The starting design is an antibody Fv set against an acyl carrier protein from the Terrabacteria group.

Target: MKDRILNILKSMDDSVDYVSETKLIDDKVIDSLTLTALISELESEFNIEIDMDDIVPENFNSVDAMTELVERLQDEQ

Starting Fv: VH: QVQLVQSGAEVKKPGSSVKVSCKASGGSLYRNLDSWVRQAPGQGLEWMGGIITSIDIINYAQKFQGRVTITADESSAYMELSSLRSEDTAVYYCATWEIYTINKRTIYWGQGTLVTVSS VL: DIQMTQSPSTLSASVGDRVTITCRASQNILRRLAWYQQKPGKAPNLLIYKASNLLTGVPSRFSGSGSGTEFTLTISSLQPDDLATYYCQQNSIIQTFGQGTKVEVK

Folding the sequences together gives this model.
Amino acid sequence: MKDRILNILKSMDDSVDYVSETKLIDDKVIDSLTLTALISELESEFNIEIDMDDIVPENFNSVDAMTELVERLQDEQ
Amino acid sequence: QVQLVQSGAEVKKPGSSVKVSCKASGGSLYRNLDSWVRQAPGQGLEWMGGIITSIDIINYAQKFQGRVTITADESSAYMELSSLRSEDTAVYYCATWEIYTINKRTIYWGQGTLVTVSS
Amino acid sequence: DIQMTQSPSTLSASVGDRVTITCRASQNILRRLAWYQQKPGKAPNLLIYKASNLLTGVPSRFSGSGSGTEFTLTISSLQPDDLATYYCQQNSIIQTFGQGTKVEVK
Repeated sequence: MKDRILNILKSMDDSVDYVSETKLIDDKVIDSLTLTALISELESEFNIEIDMDDIVPENFNSVDAMTELVERLQDEQ
Repeated sequence: QVQLVQSGAEVKKPGSSVKVSCKASGGSLYRNLDSWVRQAPGQGLEWMGGIITSIDIINYAQKFQGRVTITADESSAYMELSSLRSEDTAVYYCATWEIYTINKRTIYWGQGTLVTVSS
Repeated sequence: DIQMTQSPSTLSASVGDRVTITCRASQNILRRLAWYQQKPGKAPNLLIYKASNLLTGVPSRFSGSGSGTEFTLTISSLQPDDLATYYCQQNSIIQTFGQGTKVEVK
């Protein structure tokens, strides 16, 4: 699952070391347009709904956080 | 509780711009979804766009893309609409979704700002 | 943008009647739907979020149901205070209102 999320991120910007990054949002590594597209791609790839309650920096600051979010939403839905 | 107070009514000429402000008290806007909604006289509600400052998400309704700019900080939100036409005459509301309340989701509305576009 | 279609546009009912308003989304929105009540000259009031969750302080005669593309607001026994215009809203980071349903007393 983590590798699929990494592939989505790299398709949007392959210059970032996503594995080591823990402040993707806080340090503005991902801008608004990219984050909006990322949310849409995650919903489509994993057949999940990401609600406004889930759209917080804590869920998107790292690939590990995104992986945990996706796993939780798949289990709930 | 968050209270939202908007700037006063405005009269504008066609082709000009308007900037409506929305000031929060009793809480922060930082993690909220701050939305702008308008309502022309006798018409329905129309979502214009929204911002979540904490995650740098800004989205606009397709109808307003290119004419609207929404900004916010922890205490205030702003909506600027350019190239005004008579059809833009409406009451403009700010609204903030408080989305971190553990047991409940709620929305707070400003009092509305009448913008009249006339020659 | 997702389109939201409400029906009916206007509804006449008597006090005590059961009132049903429907809202259809142009695509699957899961349970991302809110219902609002608006009285003239006032900002809208949220009644229901996530299709069926009643806000604290909203009378229990209001209920919401549905998922996917079709949603319903029900008032089990219409009261005079319920005379208003009702809006559904697709409720995500991009939002869309229905056209509204005006509820009048017969």

Binder residues carry HC or LC for heavy or light chain and are numbered sequentially along each; bare residue names belong to the target. All structures and changes in binding here come from computation, not experiment.

CDR-H2 lies on a hydrophobic patch, with HC I55 against I25, L35, I55, V56, P57 and F60. HC L33, HC W97 and HC I99 gather around M52. Basic side chains meet the target's acids: HC R31 pairs with E58, LC R32 with E43, and both HC R105 and LC K50 with D51 and D53.

## HC Y30N + HC I57M

Predicted binding is essentially unchanged. HC position 30, in CDR-H1, makes no steady contact as either residue. In CDR-H2, the methionine keeps L35 and also reaches target I55, as does HC I52 now. The extra packing brings no net benefit in this pairing, so the starting sequence remains the working design.

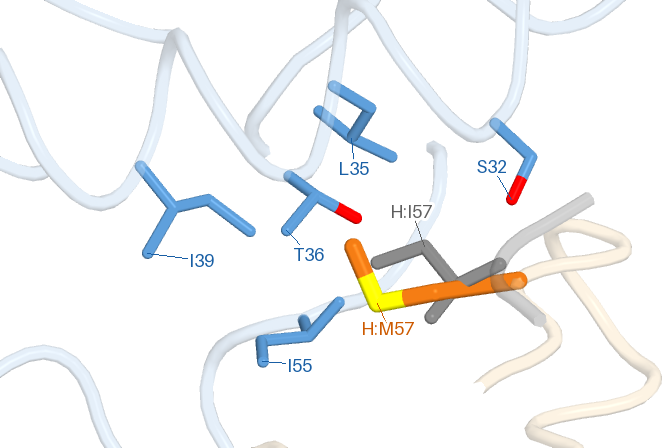
HC I57M near S32, L35, T36, I39 and I55, with the old side chain gray, the new one orange and target residues blue. Throughout, dashed lines are the polar contacts of just the one model drawn; the text counts only contacts that most of the models share.

## HC I57M + LC R32K

This variant is predicted to bind more tightly. In CDR-L1, lysine does everything arginine did: it pairs with E43, packs against E49 and hydrogen-bonds to the I50 backbone. HC M57 and HC I52 again reach target I55, and LC K50 gains packing with D51. Neither mutation is tested alone, so the credit cannot be divided. Both enter the working design.

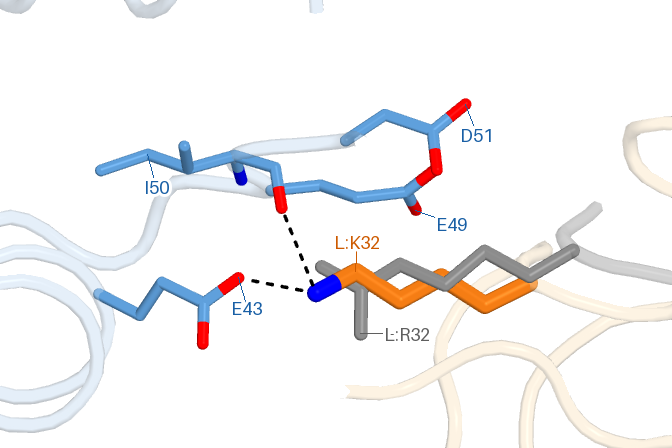
LC R32K with target E43, E49, I50 and D51.

## HC I58T

Threonine makes no appreciable difference to predicted binding. This CDR-H2 residue hydrogen-bonds to S32 through its backbone, which probably explains why the side chain can change while the bond survives. Isoleucine stays.

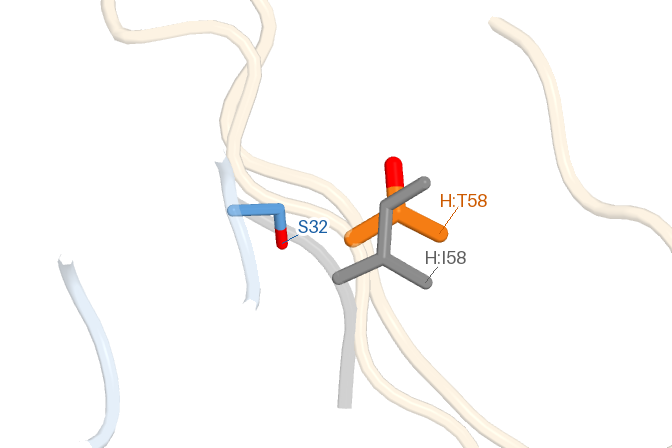
HC I58T beside target S32.

## HC R105E + LC I93L

The pair is predicted to bind more weakly and is dropped. In CDR-H3, glutamate gives up the arginine's salt bridges to D51 and D53 and its packing on M52. In CDR-L3, leucine keeps T36 and I39 and adds target I55. Placing an acid near two aspartates is the likelier problem, though this variant cannot separate the mutations.

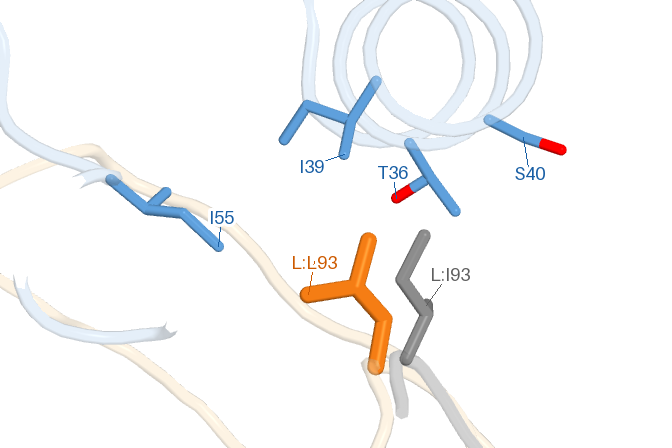
LC I93L with target T36, I39, S40 and I55.

## HC R31K + HC R105P

Predicted binding weakens, and neither mutation is kept. The CDR-H1 lysine retains the positive charge but not the bridge to E58, perhaps for lack of reach. Proline makes no steady contact where arginine engaged D51, M52 and D53, and HC I52 slips off target I55. Either mutation could contribute.

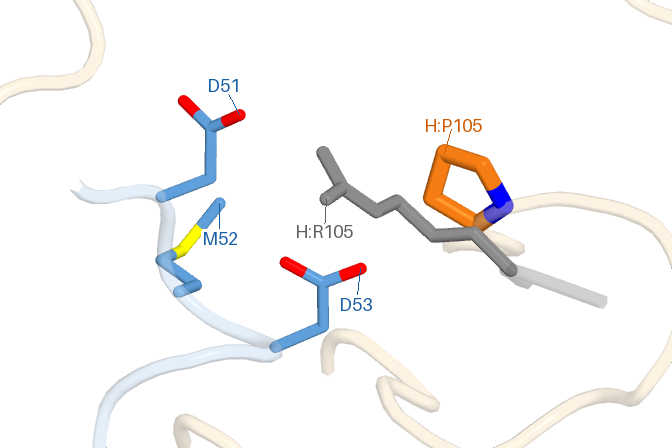
HC R105P with target D51, M52 and D53.

## LC K32N

With asparagine here, the Fv is predicted to bind far more weakly. The complex has no reliable pose, so there are no new contacts to read. Lysine tied together E43, E49 and the I50 backbone, and a short, neutral amide presumably lacks the length and charge to do that. Lysine stays.

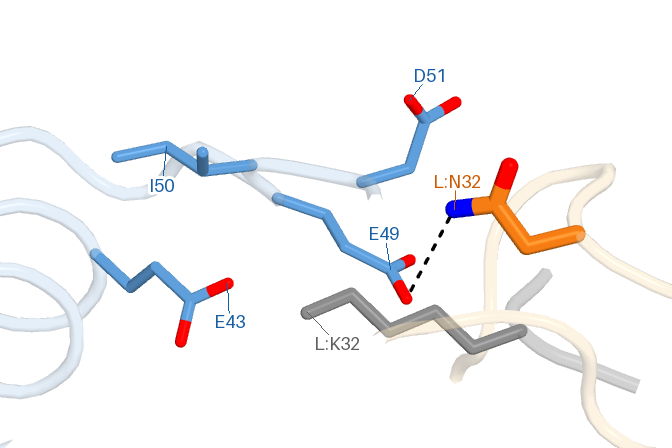
LC K32N with target E43, E49, I50 and D51.

## HC I58H + HC R105P

This combination is predicted to bind more weakly and is set aside. Histidine preserves the backbone bond to S32, while proline again loses D51, M52 and D53. Two weaker variants now share that proline, which makes it the natural suspect; it may also constrain CDR-H3.

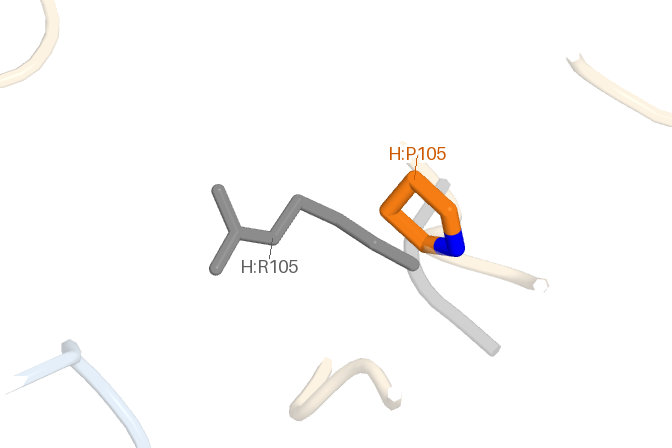
HC R105P, with the old binder laid onto the new pose and no target residue close enough to draw.

## HC L33M

The prediction for binding barely moves. Methionine packs against M52 as the CDR-H1 leucine did, while LC K50 loses its packing with D51. Either hydrophobic side chain seems adequate, and leucine is retained.

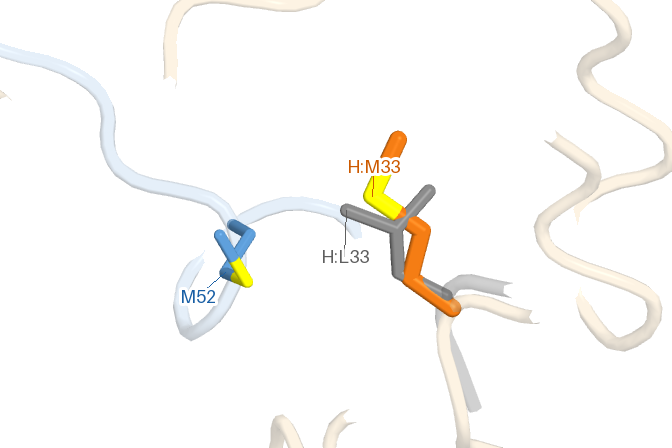
HC L33M beside target M52.

## HC R105Y

Tyrosine is predicted to bind about as well as arginine. Both salt bridges go, but it packs against M52 and D53 and hydrogen-bonds to D53. Positive charge therefore looks dispensable here if the replacement still engages this surface, as glutamate and proline did not. The working design keeps arginine.

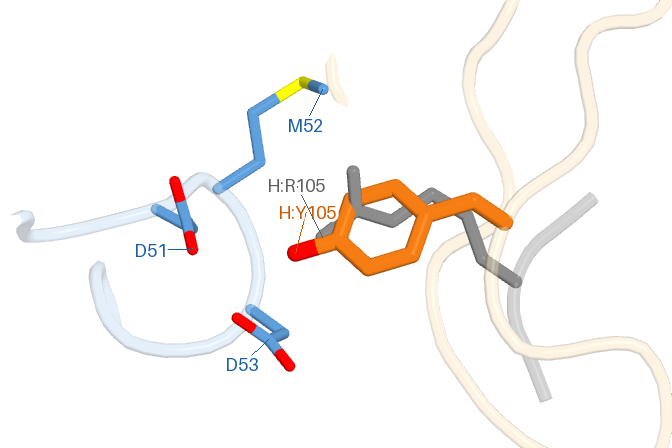
HC R105Y with target D51, M52 and D53.

## LC I93L

On its own, this mutation is predicted to tighten binding, and it joins the working design. Leucine touches the same helical residues as isoleucine, T36 and I39, so the contacts do not explain the gain; its different branching may fit better. The result also points to HC R105E as the liability when the two were combined.

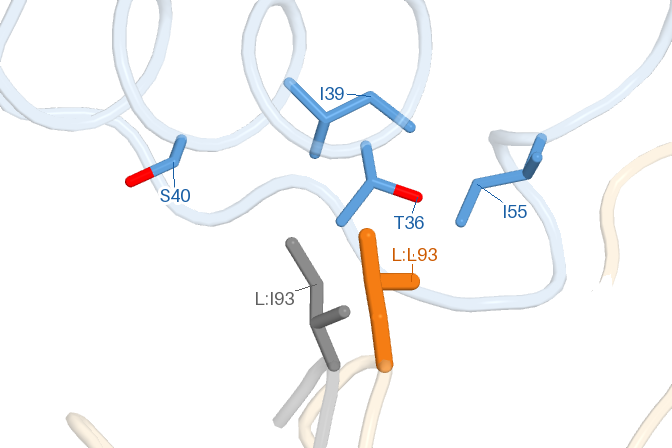
LC I93L with target T36, I39, S40 and I55.

## HC N59G

Predicted binding falls sharply. Glycine cannot make the CDR-H2 asparagine's hydrogen bond to T36, and the losses spread: HC I58 lets go of S32, HC I55 of F60, and LC L93 of T36. The asparagine seems to help seat both chains against this helix, and glycine may also loosen the loop. Asparagine stays.

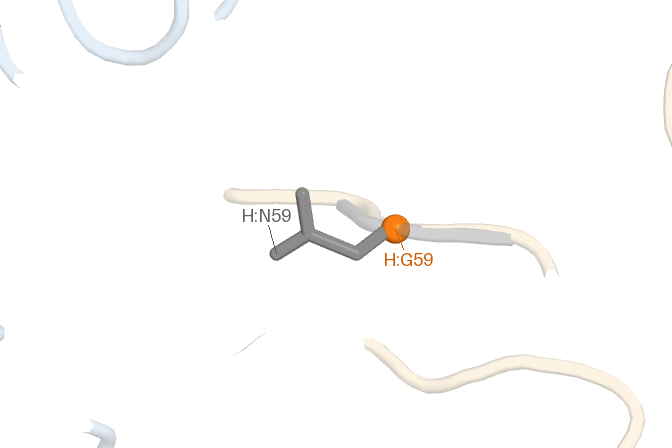
HC N59G, with the old binder laid onto the new pose and no target residue near enough to show.

## HC R31A + HC I55V

Together these leave predicted binding about where it was. Alanine removes the salt bridge to E58. The smaller valine no longer reaches F60 but holds I25, L35, I55, V56 and P57. The mutations could each be neutral or could cancel, and the pair is not adopted.

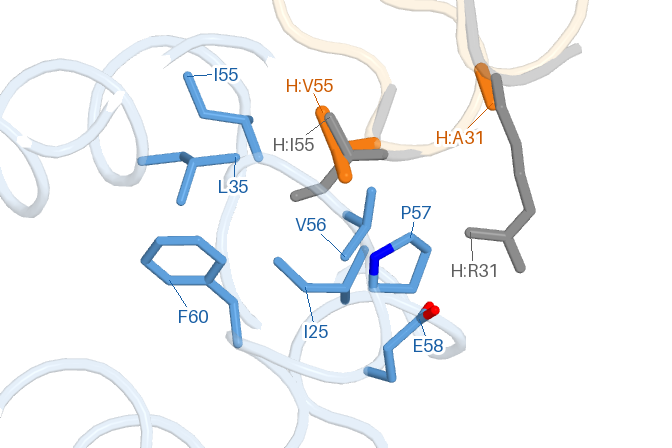
HC I55V and HC R31A with target I25, L35, I55, V56, P57, E58 and F60.

## HC I55V

Valine alone is predicted to bind more tightly and is carried forward. Again it gives up F60 and keeps the rest of the patch, so additional contact is not the reason; a smaller side chain may simply sit more comfortably. By comparison, HC R31A apparently cancelled this gain, suggesting that the E58 bridge is worth having.

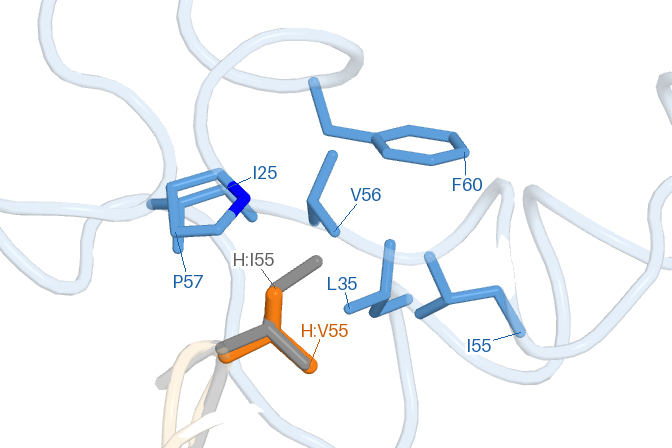
HC I55V with target I25, L35, I55, V56, P57 and F60.

## HC I99R + HC R105E

These CDR-H3 mutations are predicted to weaken binding, and both are discarded. Isoleucine packed against M52 and D53, whereas arginine only grazes D53. The glutamate loses the contacts of HC R105 and puts negative charge close to D53. Farther off, HC R31 loses E58 and HC S54 loses P57. Moving the positive charge along the loop does not appear to make up for lost packing and likely repulsion.

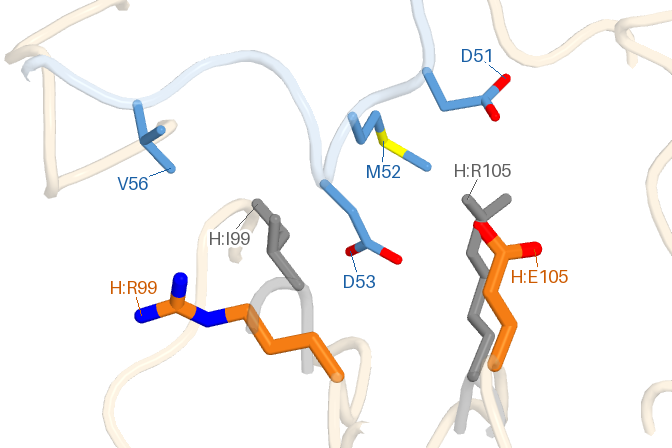
HC R105E and HC I99R with target D51, M52, D53 and V56.

## HC L33S + HC S54N

Weaker binding is predicted, so the working design stands. Serine scarcely reaches M52, which leucine packed against. The CDR-H2 asparagine keeps the contact with P57, and HC M57 picks up I39. Reduced hydrophobic cover over M52 is the plausible cause, consistent with methionine being tolerated at HC position 33, but the serine is not tested alone.

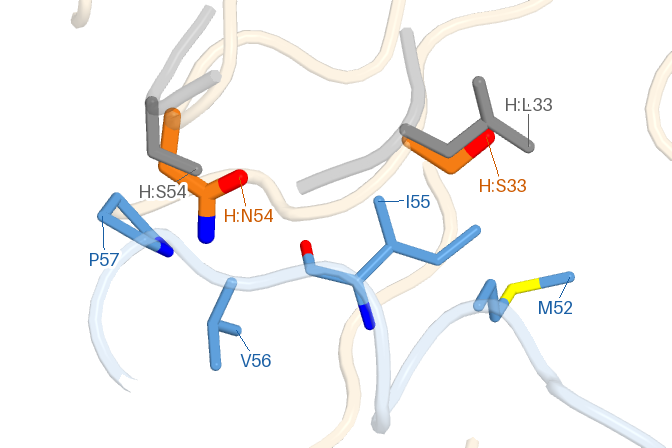
HC S54N and HC L33S with target M52, I55, V56 and P57.

## LC L55Q

Binding is predicted to stay much the same. Neither leucine nor glutamine at this CDR-L2 position makes steady contact with the target, so the added polarity has little to act on. The mutation is not kept.

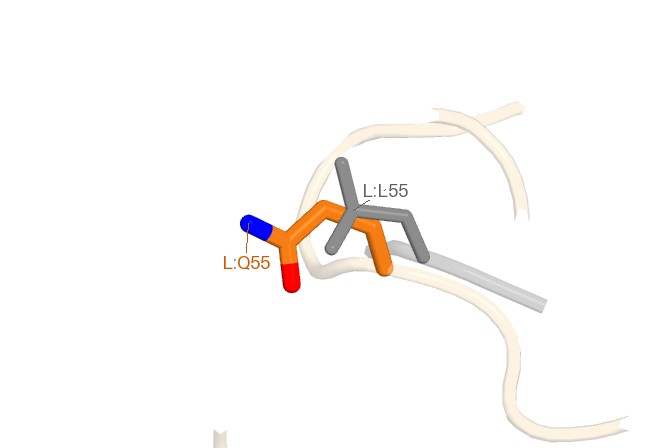
LC L55Q, with no target residue close enough to draw.

## LC R31G

Removing this CDR-L1 side chain has little effect on predicted binding. Arginine only brushes E49, as does glycine, although LC K50 loses its packing with D51. Unlike neighbouring LC K32, this basic residue forms no salt bridge, which probably makes it expendable. The working design is unchanged.

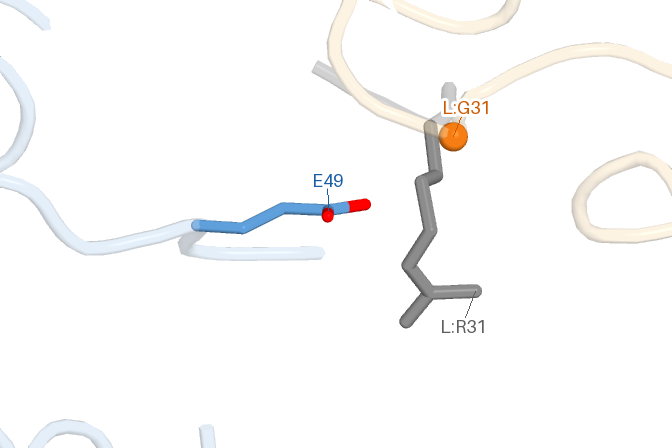
LC R31G beside target E49.

## What the target wants

The best design carries HC I55V + HC I57M + LC R32K + LC I93L. It has a confidently modelled interface and is predicted to bind far more tightly than the start.

Final Fv: VH: QVQLVQSGAEVKKPGSSVKVSCKASGGSLYRNLDSWVRQAPGQGLEWMGGIITSVDMINYAQKFQGRVTITADESSAYMELSSLRSEDTAVYYCATWEIYTINKRTIYWGQGTLVTVSS VL: DIQMTQSPSTLSASVGDRVTITCRASQNILRKLAWYQQKPGKAPNLLIYKASNLLTGVPSRFSGSGSGTEFTLTISSLQPDDLATYYCQQNSLIQTFGQGTKVEVK

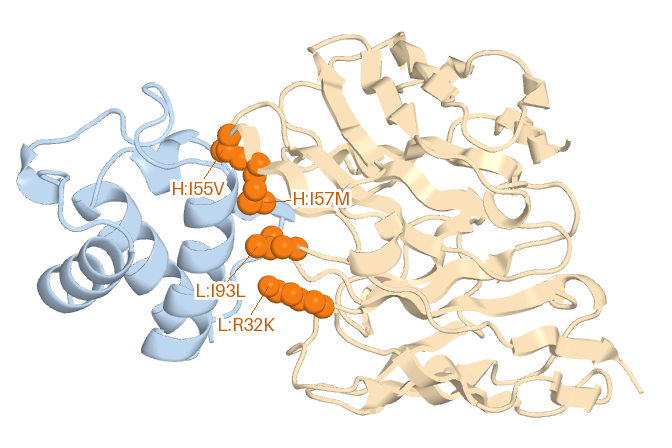
The final complex, with the target pale blue, the binder pale orange and side chains that differ from the start as orange spheres.

The predictions favor keeping two polar anchors above all: a long, basic side chain at LC position 32 for E43, E49 and the I50 backbone, and HC N59 for T36. They also support HC R31 opposite E58. At D51 and D53, where LC K50 keeps its salt bridges, HC position 105 can be arginine or tyrosine.

On the hydrophobic surfaces, fit appears to matter more than size. The favored arrangement has HC V55 in the patch around L35 and P57, HC M57 across L35 and I55, and LC L93 on T36 and I39. M52 is covered by leucine or methionine at HC position 33, together with HC W97 and HC I99.

The predictions argue against shortening either anchor and, less cleanly because these came in pairs, against glutamate or proline at HC position 105 and polar replacements for the hydrophobic residues around M52. HC position 58 and LC positions 31 and 55 tolerate the changes tried, with no predicted gain.